Minibinder design against the Metamorphoovirus tail assembly chaperone

A glycine sits in the middle of this site on the Metamorphoovirus tail assembly chaperone. With no side chain, it leaves a patch of helix backbone exposed among mostly nonpolar neighbours. The binder is a 94-residue miniprotein. All structures and binding effects described here are computed, and none has been measured.

Target sequence: MSAELPEGMDIDDVRAHAMSLGFIGALINLTSTFLTAEDGSAEESEAEDALDEYLERVLDMGAEVAGKLLLTFASLIVQVADQESVQAWFNDQASRIGPYLAEAGLMPEPEEPAGE

Starting design: MSKKELVELYLLILGIPEEYFKYVDFEADEEGGIVIYYDGEELFDGDEFMIKSNLILLLNNEEIARVILEYFGMSEEQIEEKIELLKKNKDKLQ

A model of the two together, with the target as the first chain:
């Protein structure tokens, strides 16, 4: 009864914000390190190990928390990222995945097979 | 920047003003683990890297900071206040 929060603030909301904010920062930092590190370097493997550890902690917090985190990242992409670059990235990923899906019988062969 | 200063800055960004810090406790270990309590209730269970990486992210990416803080329900005035607070602590965070 004696403890108070600032007006309009709920402890459960603050906890969710504190945890999600913490994971956002750590995941972005480590992902950037992993993607820019030299292939096979100690920096790369250390970043990968740390990422695995944080992702395990996110999953241990449950699907609702993990889902909220994913939606937050999606919101950041929609609102902050350059949409032309995002679309180009998706188109590039689709062109890389198509041959594997066609090989597995899940979609038609691409018109211009990658790497041939 | 001390662990106490880091925790307090994090709480200020989250919207807990300094006058409420009398309800705050935290535990820290040698491996960087940090658990923050508000009136005995666990508020955060993570580490120094999580907190510092976030504060640095928000400091260096004002547009990202605005999106996240708006998502947390903060007003434009509150958001501007938090951005200025981060800038004030720039040298300590680097």
């Amino acid at each position: 009864m004696s403890a108070e929060l600032p007006e309009g603030m709920d402890i459960d909301d603050v906890r969710a914000h504190a945890m999600s904010l913490g994971f956002i920062g750590a995941l972005i930092n480590l992902t950037s390190t992993f993607l820019t590190a030299e292939d096979g370097s100690a920096e790369e493997s250390e970043a990968e190990d740390a990422l695995d550890e944080y992702l395990e902690r996110v999953l241990d917090m449950g699907a609702e928390v993990a889902g909220k985190l994913l939606l937050t990242f999606a919101s950041l992409i929609v609102q902050v990222a350059d949409q032309e670059s995002v679309q180009a990235w998706f188109n590039d990923q689709a062109s890389r995945i198509g041959p594997y899906l066609a090989e597995a019988g899940l979609m038609p062969e691409p018109e211009e097979p990658a790497g041939e | 920047m001390s662990k106490k200063e880091l925790v307090e800055l994090y709480l200020l960004i989250l919207g807990i003003p300094e006058e409420y810090f009398k309800y705050v406790d935290f535990e820290a270990d040698e491996e960087g683990g940090i658990v923050i309590y508000y009136d005995g209730e666990e508020l955060f269970d993570g580490d120094e890297f999580m907190i510092k990486s976030n504060l640095i992210l928000l400091l260096n990416n004002e547009e990202i900071a605005r999106v996240i803080l708006e998502y947390f329900g903060m007003s434009e005035e509150q958001i501007e206040e938090k951005i200025e607070l981060l800038k004030k602590n720039k040298d300590k965070l680097q």

That glycine is target G22. The binder meets its helix with helices 1 and 3 and the edge of strand 3, while helix 2 lies by the target's N-terminus and helix 4 reaches target L76 and V80. Every change is to the binder and is judged against the incumbent, the best design so far.

Trial 1. I16K+E63R is expected to be a much weaker binder than the starting design. Loop residue I16 only grazes target M9 and V14, and E63 in helix 4 only grazes target Q79 and V80. The variant has no reliable predicted placement. Positive charge near nonpolar groups may be unwelcome, but the old contacts explain little and neither change can be singled out.

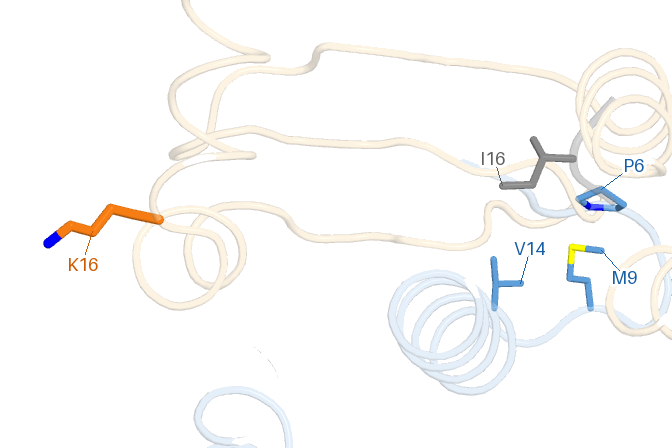
I16K, laid onto the earlier design's pose near target P6, M9 and V14, with the old side chain gray, the new one orange and target residues blue. Dashes in these pictures mark polar contacts in a single prediction; the text follows the consensus of the predictions, so the two can differ.

Trial 2. With F44Y, the design is expected to be a far weaker binder. F44, on strand 3, rests against target A18 and M19, whereas the tyrosine variant finds no dependable binding position. An added hydroxyl could be awkward on this nonpolar patch, though there are no new contacts to support that reading.

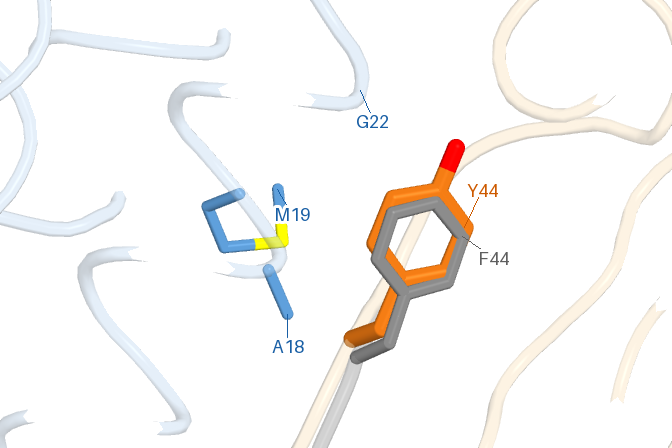
F44Y beside target A18, M19 and G22.

Trial 3. F44H is also expected to be a much weaker binder. Histidine leaves target M19 and just brushes A18, and the hydrogen bonds from binder Y10 to target G22 and binder D47 to target Y54 disappear. The smaller, more polar ring probably covers this patch poorly.

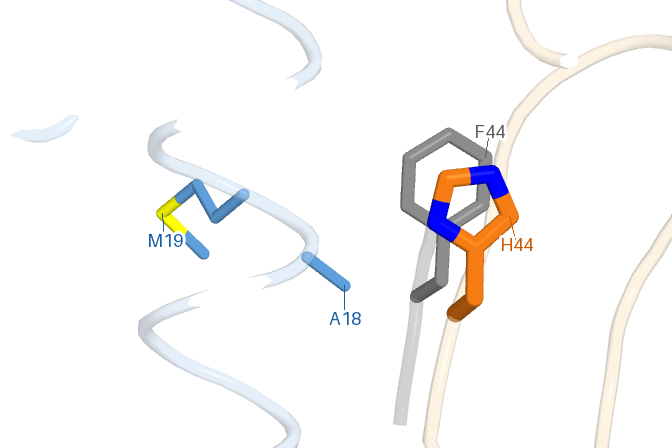
F44H beside target A18 and M19.

Trial 4. The pair I16F+F49Q gives what is expected to be a far weaker binder. F16 gains packing against target M9. In helix 3, however, F49 lies across target A26, N29, L30 and Y54, and Q49 holds none of them. Losing that broad aromatic cover is the likelier cause, although the changes are not separated.

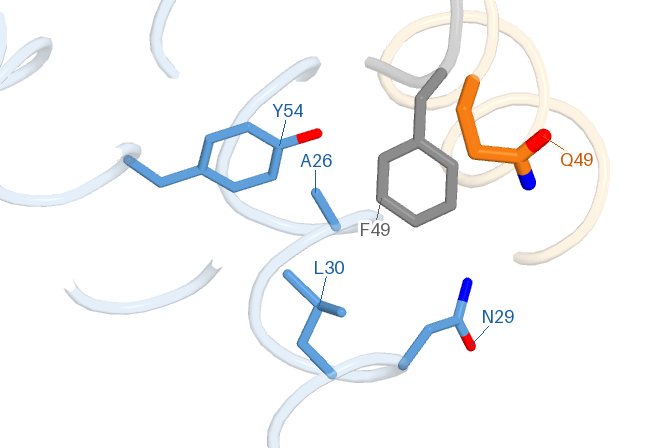
F49Q with target A26, N29, L30 and Y54.

Trial 5. G46Q+M50Y is expected to be a markedly weaker binder. M50, in helix 3, nestles against target G22, F23 and Y54, while Y50 merely skims target L30. Loop residue 46 trades a faint contact with target R57 for faint ones with G22 and Y54. Both side chains grow, so either could be crowding the centre of the site.

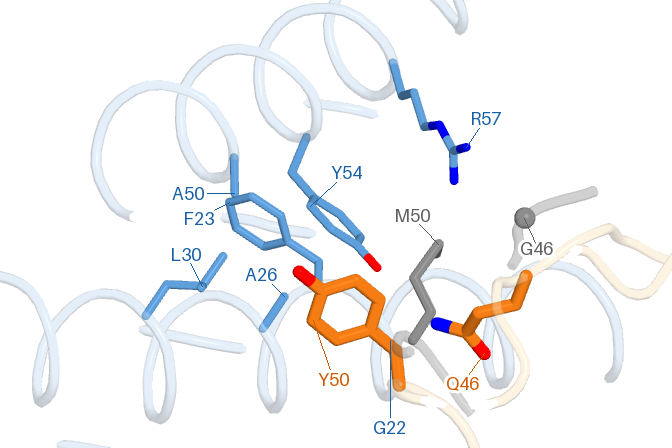
M50Y and G46Q near target G22, F23, L30, Y54 and R57.

Trial 6. A much weaker binder is expected from F49A+M50I. A49 makes no lasting contact, and I50 keeps only target G22. Binder D47 also loses its hold on target Y54 and R57. Together, the shorter side chains seem unable to fill the space between the target's G22 and Y54 helices.

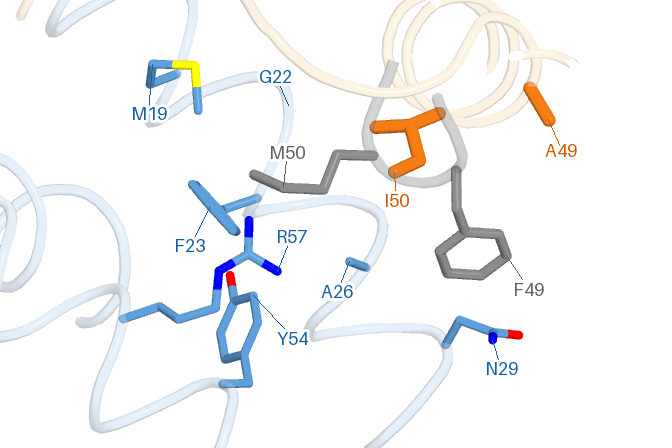
M50I and F49A near target G22, F23, A26, N29 and Y54.

Trial 7. Y10M+Y23L is expected to bind about as well as the incumbent, and is not kept. Y10, in helix 1, hydrogen-bonds to the backbone of target A18 and G22 and packs against A18 and L21, none of which M10 maintains. In helix 2, L23 gives up target A3 and grazes E4. The contacts do not explain why so large a loss costs so little.

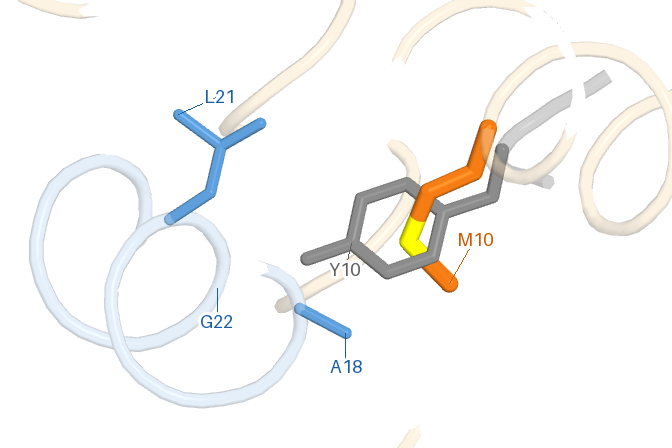
Y10M facing target A18, L21 and G22.

Trial 8. M50G on its own is expected to be a far weaker binder. The side chain that meets target G22, F23 and Y54 is gone, and no convincing complex is predicted. Glycine probably leaves a cavity there and may also loosen helix 3.

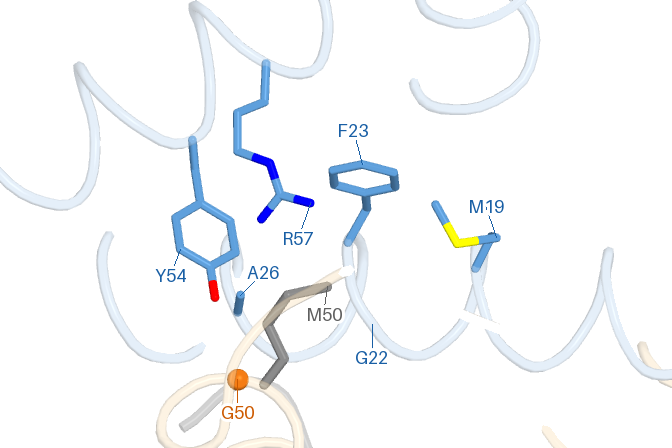
M50G opposite target G22, F23 and Y54.

Trial 9. For E41Q, the expected binding is essentially unchanged, and the incumbent stays. This strand 3 residue swaps its salt bridge with target R15 for packing against target I11, and binder E42 loses its backbone hydrogen bond to R15. The charge pair appears dispensable, as solvent-exposed ones often are.

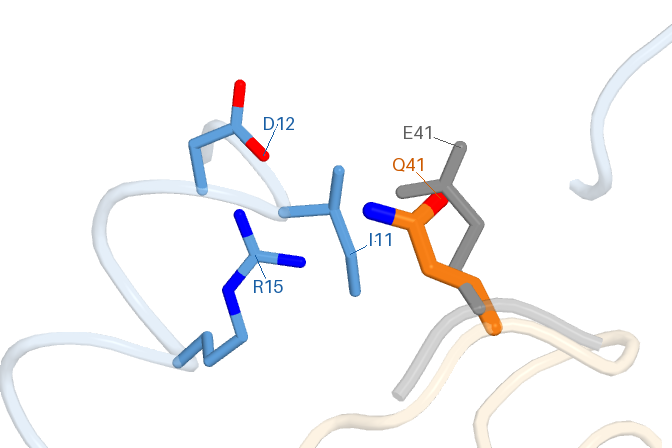
E41Q near target I11, D12 and R15.

Trial 10. Y23E is expected to be neither a stronger nor a weaker binder, and is set aside. Y23 leans on target A3, and glutamate finds no consistent partner. As with leucine here, the result suggests that this contact with the target's N-terminal tail matters little.

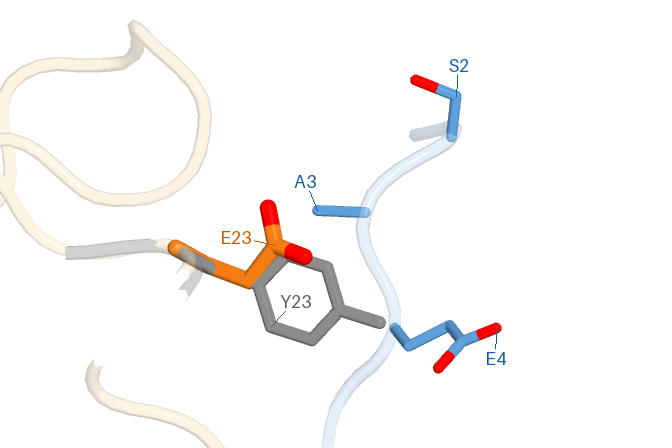
Y23E beside target S2, A3 and E4.

Trial 11. Y20F+M50Q is expected to be a comparable binder and does not replace the incumbent. F20, in helix 2, keeps the tyrosine's packing on target E4, L5 and P6. Q50 keeps methionine's contacts with target G22, F23 and Y54 and adds a hydrogen bond to the G22 backbone. Glutamine resembles methionine in length and flexibility, so shape may count for more here than a nonpolar tip.

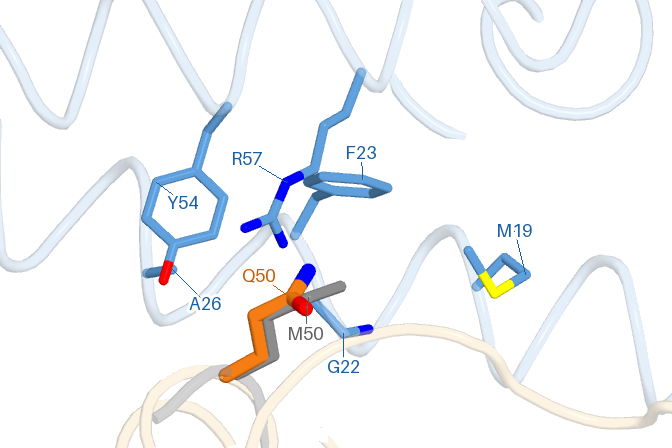
M50Q against target G22, F23 and Y54.

Trial 12. E42W+L43I is expected to be a stronger binder, and becomes the incumbent. Both residues are on strand 3. W42 retains glutamate's backbone hydrogen bond to target R15 and adds packing against R15, M19 and M61. I43 keeps leucine's contacts with target I11 and V14 but releases R15. An indole suits methionines and the long arginine side chain, and isoleucine favors strands, so either change may contribute.

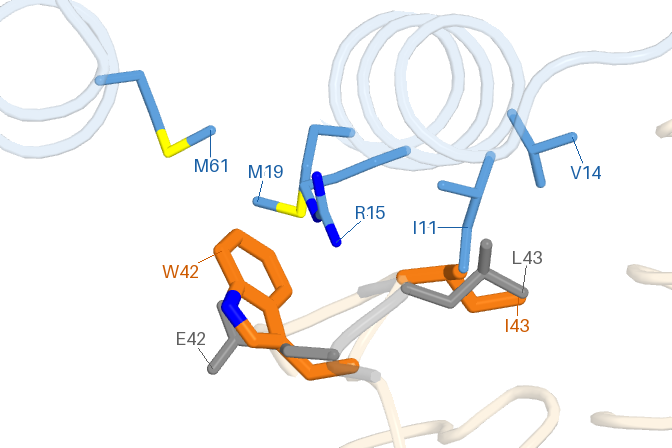
L43I and E42W with target I11, V14, R15, M19 and M61.

Trial 13. Against the new incumbent, D47E+E63L is expected to be a much weaker binder. In its loop, E47 keeps aspartate's hydrogen bond to target Y54 and salt bridge to R57, but no longer packs on Y54. L63 gains packing on target V80, while binder L14 and L57 lose target L21 and I28, respectively. The longer acid may shift the binder, but these modest differences do not settle which change is responsible.

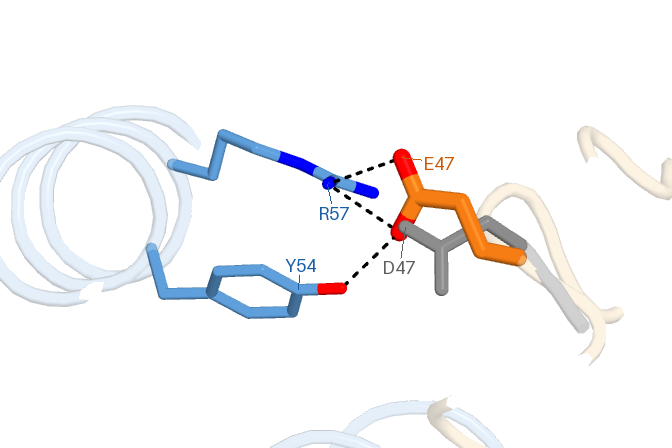
D47E with target Y54 and R57.

Trial 14. With N54I, the design is expected to be a stronger binder, and the change is carried forward. In the incumbent, N54 of helix 3 packs on target L21 and hydrogen-bonds to its backbone. I54 gives up that bond and packs on both L21 and G25. Binder S53 gains a hydrogen bond to target N29, and binder F72 reaches target I24. A nonpolar side chain probably suits this leucine and glycine surface better than an amide that is costly to bury.

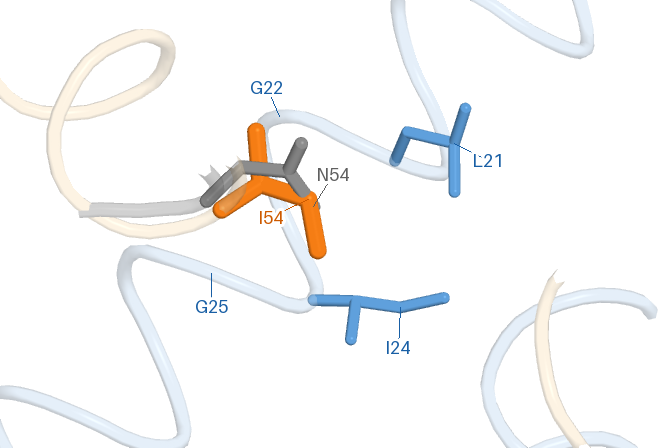
N54I against target L21, G22, I24 and G25.

Trial 15. G46N is expected to be a far weaker binder than the incumbent. The glycine's light touch on target R57 becomes an equally light one on G22, and binder Y10 and Y38 lose some of their target contacts. Taken with trial 5, this suggests that the loop has little room for a side chain, or needs a backbone shape that glycine adopts most easily.

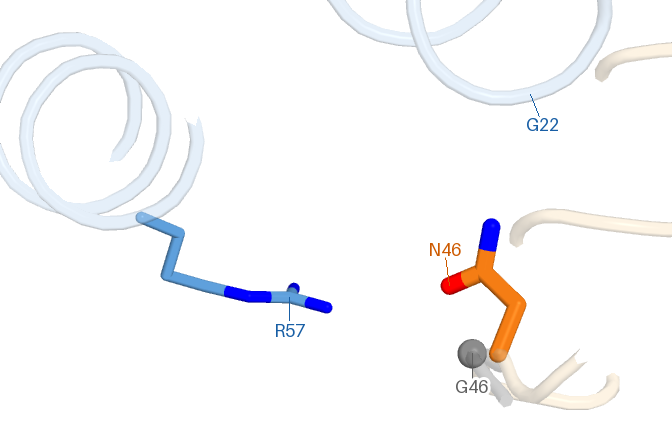
G46N near target G22 and R57.

Trial 16. E41K+F44Y is expected to be roughly as strong a binder as the incumbent, which stays. K41 loses the salt bridge to target R15 but still packs on I11, again suggesting that the charge is optional. Y44 packs on target A18 and M19 just as phenylalanine does. The hydroxyl therefore cannot be simply forbidden, despite trial 2. The altered neighbours may accommodate it, but the contacts do not show how.

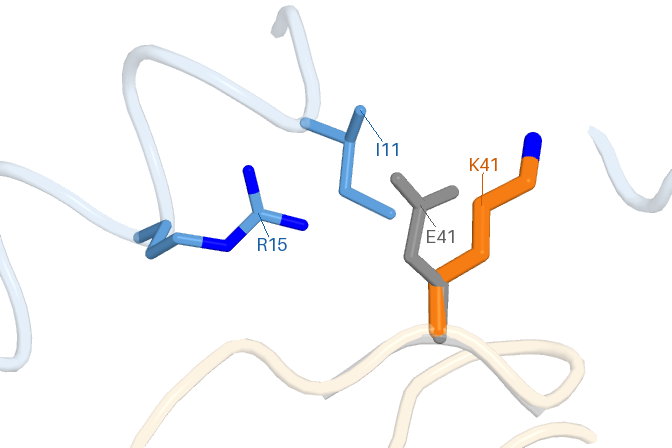
E41K beside target I11 and R15.

The best design comes from trial 14 and carries E42W+L43I+N54I. It is expected to be a much stronger binder than the start, and its interface is predicted with confidence.

Final design: MSKKELVELYLLILGIPEEYFKYVDFEADEEGGIVIYYDGEWIFDGDEFMIKSILILLLNNEEIARVILEYFGMSEEQIEEKIELLKKNKDKLQ

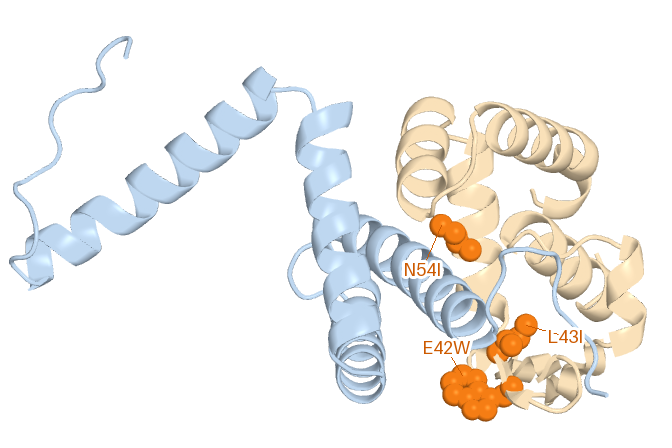
The final complex, with the target pale blue, the binder pale orange and the side chains that differ from the start as orange spheres.

The predictions favor close, mostly nonpolar cover of the target helix around G22. On binder helix 3, that means a long, unbranched methionine or glutamine at 50 and isoleucine at 54, over target L21 and G25. Phenylalanine at 49 appears important too, though it is only replaced in pairs. On strand 3, they favor W42 together with I43, spanning target I11 to M19 and reaching M61, and phenylalanine at 44, where tyrosine is tolerated in only one setting. The adjoining loop fares best with G46 and with D47 facing target Y54 and R57.

Binder positions 10, 20, 23 and 41 accept the substitutions tried with little predicted effect. The changes to avoid are glycine at 50, histidine at 44 and asparagine at 46. With less certainty, the predictions also disfavor a bulky or branched residue at 50, a small or polar one at 49, and the pairs I16K+E63R and D47E+E63L.